# Nanobody variants against amidophosphoribosyltransferase

Target, amidophosphoribosyltransferase: MCGIVGIAGVMPVNQSIYDALTVLQHRGQDAAGIITIDANNCFRLRKANGLVNDIFEARHMQRLQGNMGIGHVRYPTAGSSSASEAQPFYVNSPYGITLAHNGNLTNAHELRKKLFEEKRRHINTTSDSEILLNIFASELDNFRHYPLEADNIFAAIAATNRQIRGAYACVAMIIGHGMVAFRDPHGIRPLVLGKRDVGDGRTEYMVASESVGAGYTGL

Starting nanobody, numbered sequentially along the chain: QVQLVESGGGLVQPGGSLRLSCAASGFTFKKYAMIWVRQAPGKGPEWIAYINAFGATYRDDSTKGRFTISRDNAKNTLYLQMTSLKPEDTALYYCARVRPHIFRIDYRGPGTQVTVSS

Every structure and binding effect described here was predicted by computation, not measured.

## The CDR3 loop and the CDR2 tip

Round 1 made the CDR3 swaps P100L and F103I in the starting design, the first reference. Binder P100 had only grazed target D19 and R196, while F103 had rested against target M11 and V198. Owing to these swaps, the complex was predicted to weaken. The variant had no reliable pose. Losing either the proline's stiffness or the aromatic ring could have been responsible.

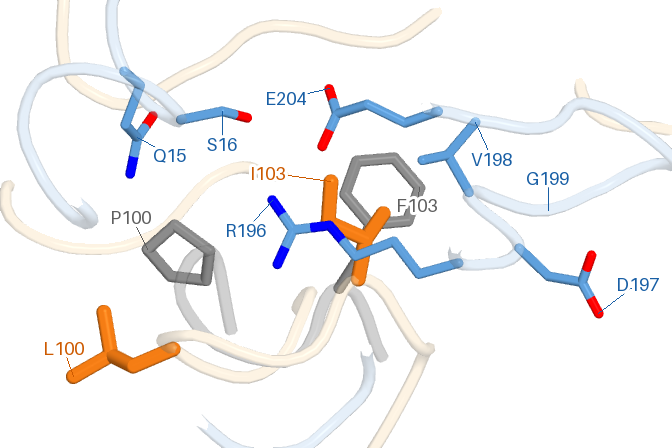
P100L and F103I near target R196 and V198, with old side chains gray, new ones orange and target residues blue. In every panel, a dashed line is a polar contact in that particular model; the discussion ignores those that don't recur across predictions.

Round 2 tried A53I in CDR2, where the alanine had formed a backbone hydrogen bond with target Q15. According to the prediction, this variant bound better than the reference, which it replaced. Isoleucine kept the bond and also packed against Q15, probably covering helix surface that a methyl group could not reach.

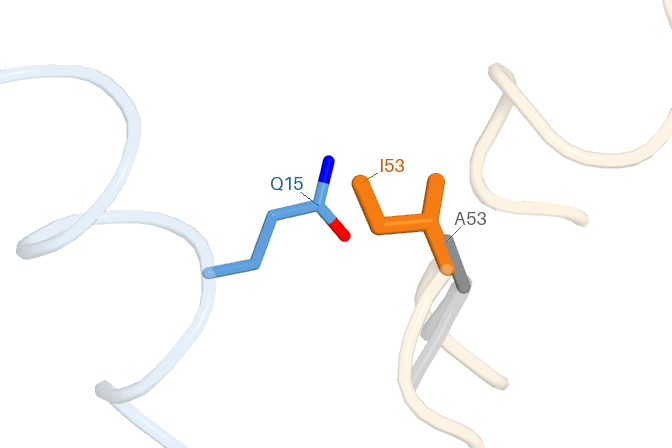
A53I beside target Q15.

Round 3 combined Y50D, F54L and A56V in CDR2. Binder Y50 had touched target M11, F54 had lain against Q15, Y18 and M61, and A56 had met P12. Following these swaps, predicted binding was sharply reduced. No dependable pose emerged. A charge beside methionine, a lost ring and crowding near proline were all plausible causes.

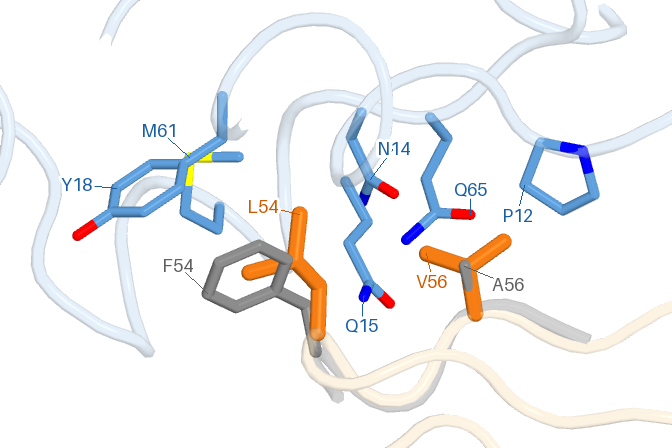
F54L and A56V laid onto the earlier design's pose, near target P12, Q15, Y18 and M61.

Round 4 paired H101Q with R104Y in CDR3. Binder H101 had leaned on target D19, whereas R104 had no consistent partner. The pair made the binder's expected binding much worse, and the variant could not be placed with confidence. The histidine contact may have mattered, or the arginine may have supported the loop indirectly.

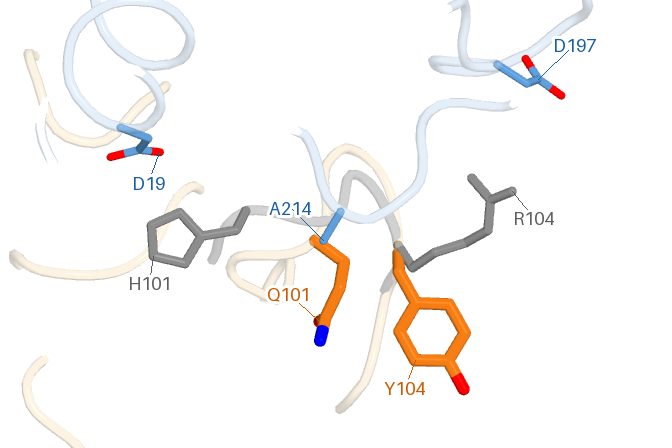
H101Q and R104Y overlaid on the earlier pose, with target D19, D197 and A214.

Round 5 introduced I53H, F54I and F103W. Binder I53 had engaged target Q15, F54 had covered Q15, Y18 and M61, and F103 in this reference had lain on R196 and V198. Owing to the three swaps, the modelled complex weakened greatly. No trustworthy pose was available to explain why, although changing two neighbouring residues may have spoiled the fit around target Q15.

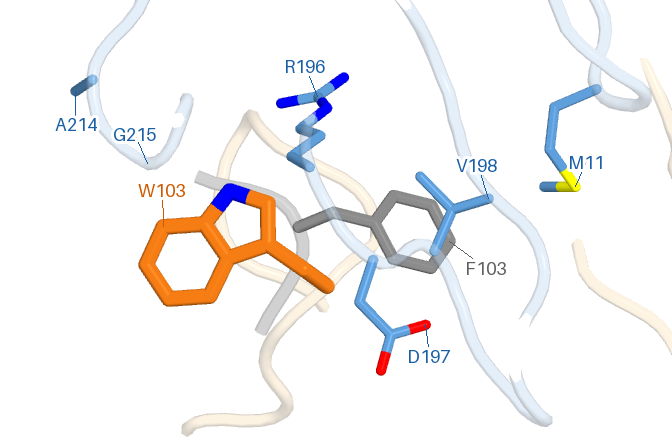
F103W laid onto the earlier pose, near target M11, R196 and V198.

Round 6 tested N52Q alone. The binder's asparagine had hydrogen-bonded to target N14 and packed against Q15. According to the prediction, the variant bound far worse than the reference, and its position on the target was uncertain. Glutamine carries the same amide one methylene farther out, so the site probably depended on the shorter reach of asparagine.

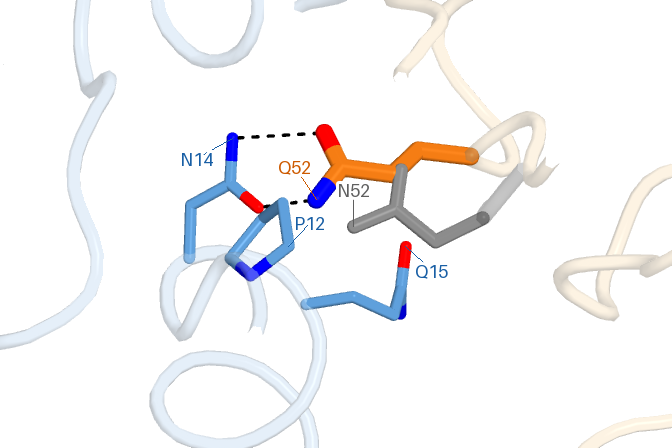
N52Q with target P12, N14 and Q15.

Round 7 made the swap I53L, where isoleucine had supplied both packing and a backbone hydrogen bond to target Q15. Following this swap, computed binding was reduced. Leucine still touched Q15, but the hydrogen bond was gone. The two residues are isomers, which suggested that branching close to the backbone helped hold the loop in a bonding geometry.

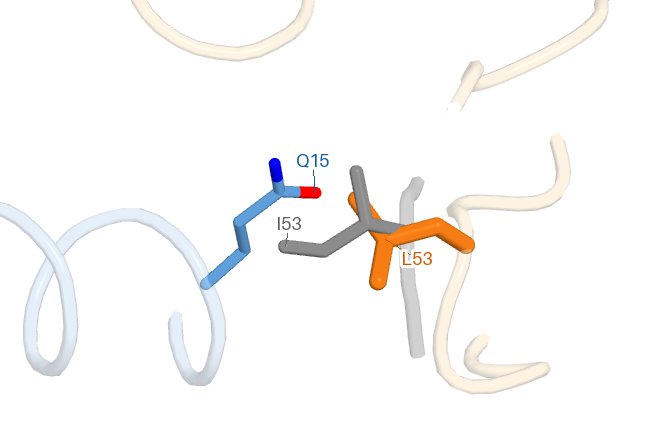
I53L beside target Q15.

## The flanks of CDR2 and the target strand around R196

Round 8 brought together A56S and I102D. Binder A56 had sat against target P12, and I102 had only brushed R196, A214 and G215. These swaps made the binder bind better in the prediction, and both entered the reference. S56 kept the P12 contact and added a hydrogen bond to target N14, while D102 stayed at the fringe, near target D197, A214 and G215. The new bond offered a likely explanation, but replacing a little-used hydrophobic side chain may also have helped.

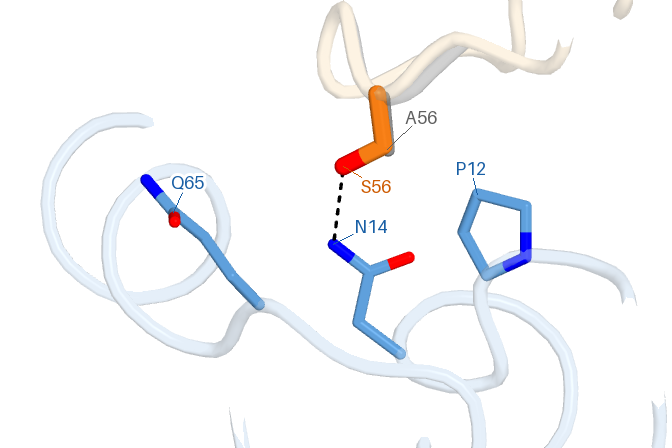
A56S with target P12, N14 and Q65.

Round 9 tried Y50L with F54W. Binder Y50 had contacted target M11, and F54 had contacted Q15, Y18 and M61. Owing to this pair, the complex was expected to weaken. L50 made no lasting contact, although binder W47 now reached M11. W54 kept the old partners and added target A58. The wider ring may have fitted less comfortably, or failed to make up for the missing tyrosine.

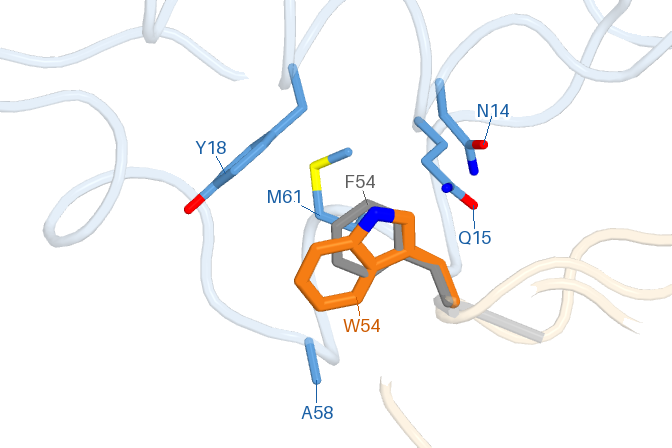
F54W among target Q15, Y18, A58 and M61.

Round 10 combined N52Y, S56D and H101F. Binder N52 and S56 had both hydrogen-bonded to target N14, while touching Q15 and P12 respectively. H101 by then had a backbone hydrogen bond with target R196 and lay against A214. According to the prediction, the variant bound far worse than the reference. It settled into no clear pose. Given the sensitivity of position 52 in round 6, the bulky tyrosine was a reasonable suspect, though the other swaps could have contributed.

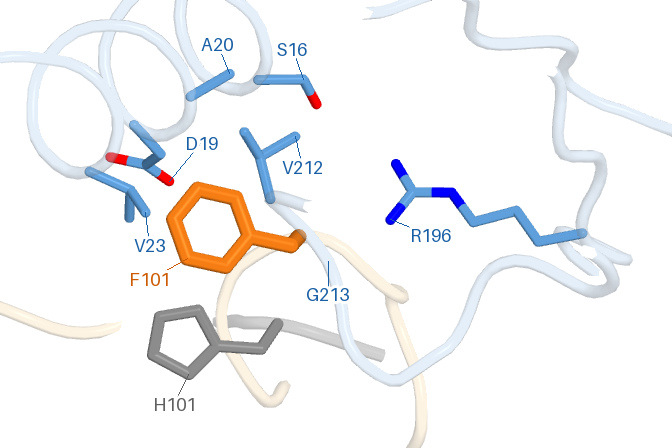
H101F near target S16, D19 and R196.

Round 11 made A33P, T57F and F103W. Binder A33, in CDR1, had skimmed target Q15, T57 had skimmed P12, and F103 had packed against R196 and V198. Following these swaps, predicted binding was enhanced, and all three were carried forward. P33 and F57 remained marginal contacts, whereas W103 reached target M11 as well as R196 and V198. The larger ring plausibly bridged the target's loop and strand, but its share of the gain was not isolated. Its acceptance here pointed toward the CDR2 swaps as the trouble in round 5.

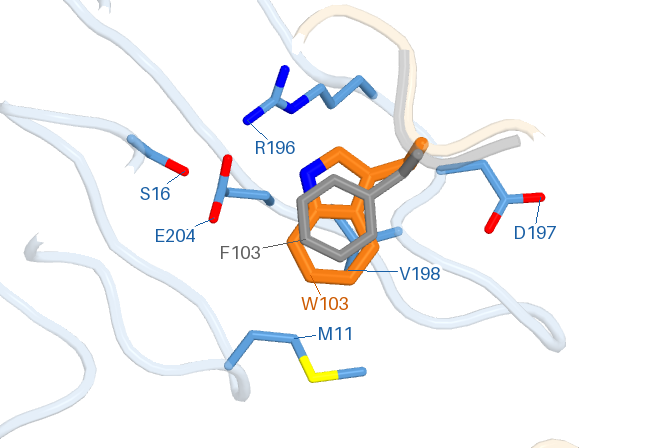
F103W with target M11, R196 and V198.

## Side chains around target M11, Q15 and R202

Round 12 paired F57R with Y58A. Binder F57 had scarcely met target P12, while Y58 had packed against M11 and R202 and hydrogen-bonded to the latter. The swaps made the binder's computed binding worse. R57 stayed peripheral, and the alanine at 58 kept only M11. Binder W47 gained packing against target M11 and R202, but Y50 lost P12. Removing the ring from beside the target arginine was probably the larger cost.

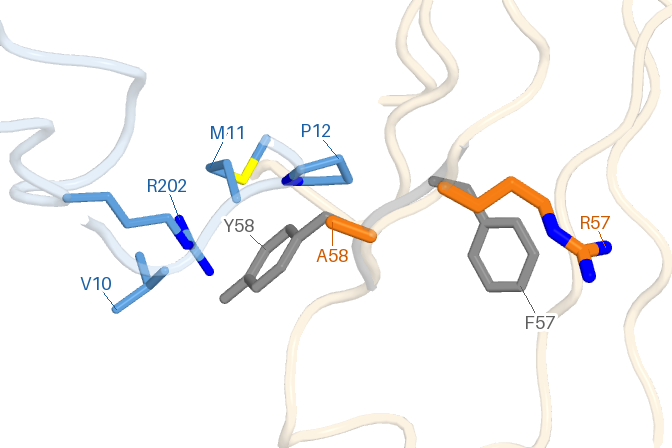
F57R and Y58A near target M11, P12 and R202.

Round 13 tested I53Y, at the isoleucine that had packed against target Q15 and bonded to it through the backbone. Owing to this swap, the predicted complex weakened. Tyrosine kept both interactions and added a hydrogen bond to target D19, so the contacts did not explain the result. One possibility was that the new bond did not repay the cost of stripping water from the aspartate.

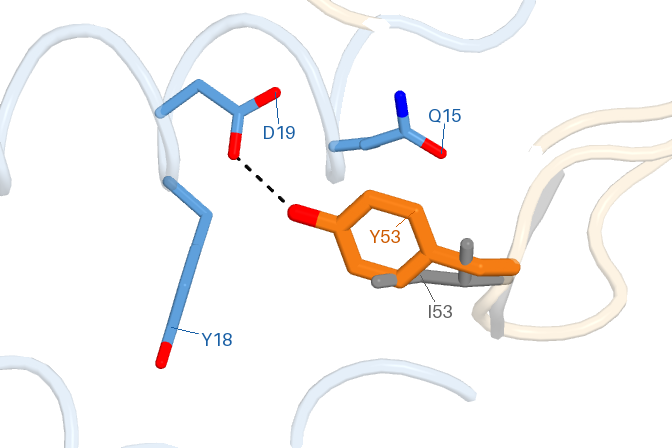
I53Y with target Q15, Y18 and D19.

Round 14 combined Y58F and V98L. Binder Y58 had lain against target M11 and R202, with a hydrogen bond to R202, while V98 in CDR3 had no regular target contact. According to the prediction, this variant bound better than the reference, and both swaps were kept. F58 preserved the packing without the bond, suggesting that the ring mattered more than the hydroxyl. L98 also lacked a steady partner, so the contacts left the source of the gain unclear.

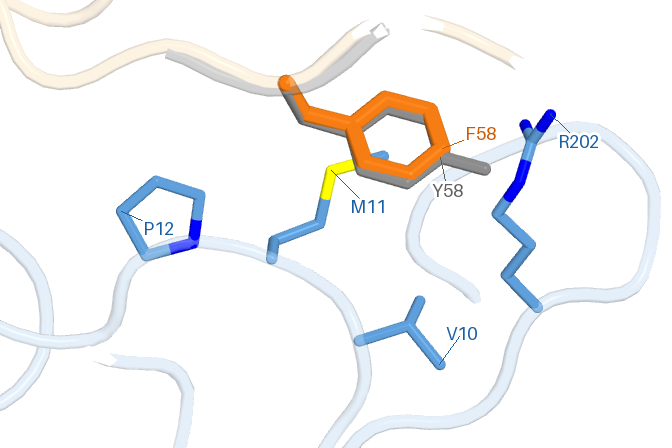
Y58F beside target M11 and R202.

Round 15 tried W103I, where the binder's tryptophan had spanned target M11, R196 and V198. Following this swap, modelled binding was reduced. Isoleucine held R196 and V198 but lost M11. Elsewhere, binder W47 lost its backbone hydrogen bond with target R202, binder D60 came close to the like-charged target D200, and binder H101 gained a hydrogen bond to target D19. The smaller side chain apparently could not bridge loop and strand, and may have let the binder shift.

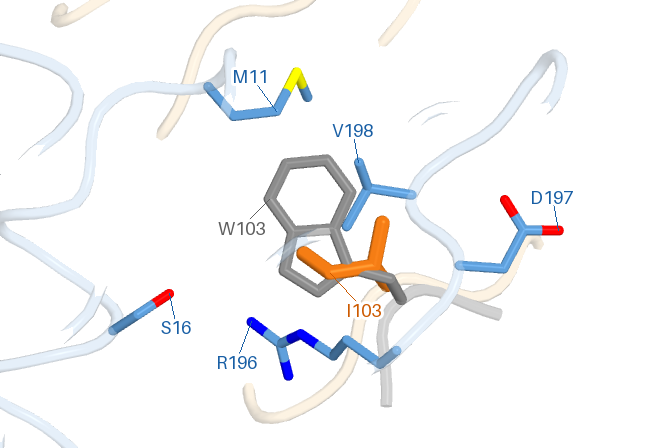
W103I with target M11, R196 and V198.

## The interface as a whole

The best design was the round 14 variant: QVQLVESGGGLVQPGGSLRLSCAASGFTFKKYPMIWVRQAPGKGPEWIAYINIFGSFFRDDSTKGRFTISRDNAKNTLYLQMTSLKPEDTALYYCARLRPHDWRIDYRGPGTQVTVSS

It carried A33P, A53I, A56S, T57F, Y58F, V98L, I102D and F103W. Its predicted binding was far better than that of the starting nanobody, and its interface was modelled with confidence.

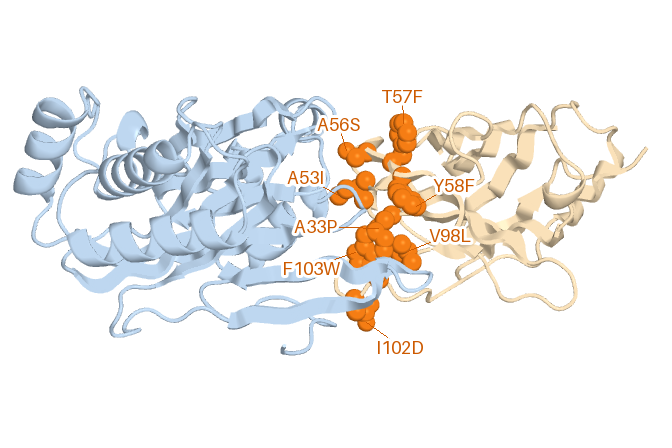
The whole final complex, with the target pale blue, the binder pale orange and side chains that differ from the start as orange spheres.

Around target N14 and Q15, the predictions favored a closely fitted CDR2. That meant asparagine at binder position 52 to bond with N14, and isoleucine at 53 to pack against Q15 while keeping the backbone bond. Single swaps supported both choices. With less direct evidence, they favored phenylalanine at 54 against target Q15, Y18 and M61, and a small hydroxyl side chain at 56, where serine touched target P12 and bonded to N14 and Q65 in the best design.

Around target M11, the predictions favored aromatic rings: binder Y50 against M11 and P12, F58 against M11 and R202, and W103 reaching from M11 to R196 and V198. Binder H101 added a backbone hydrogen bond with target R196. In the framework, W47 lay along target V198 to D200, with backbone bonds to D200 and R202, and D60 formed a salt bridge with target R202. Neither framework residue was varied. The swaps at binder positions 33, 57, 98 and 102 made little or no contact and were never tested alone.

The predictions disfavored a longer side chain at binder position 52, leucine or tyrosine in place of I53, and isoleucine at 103. Every variant that gave up the ring at 50, 54 or 58, or replaced H101, also fared worse, though always alongside other swaps. Overall, they favored keeping this shape and aromatic packing over adding a contact for its own sake.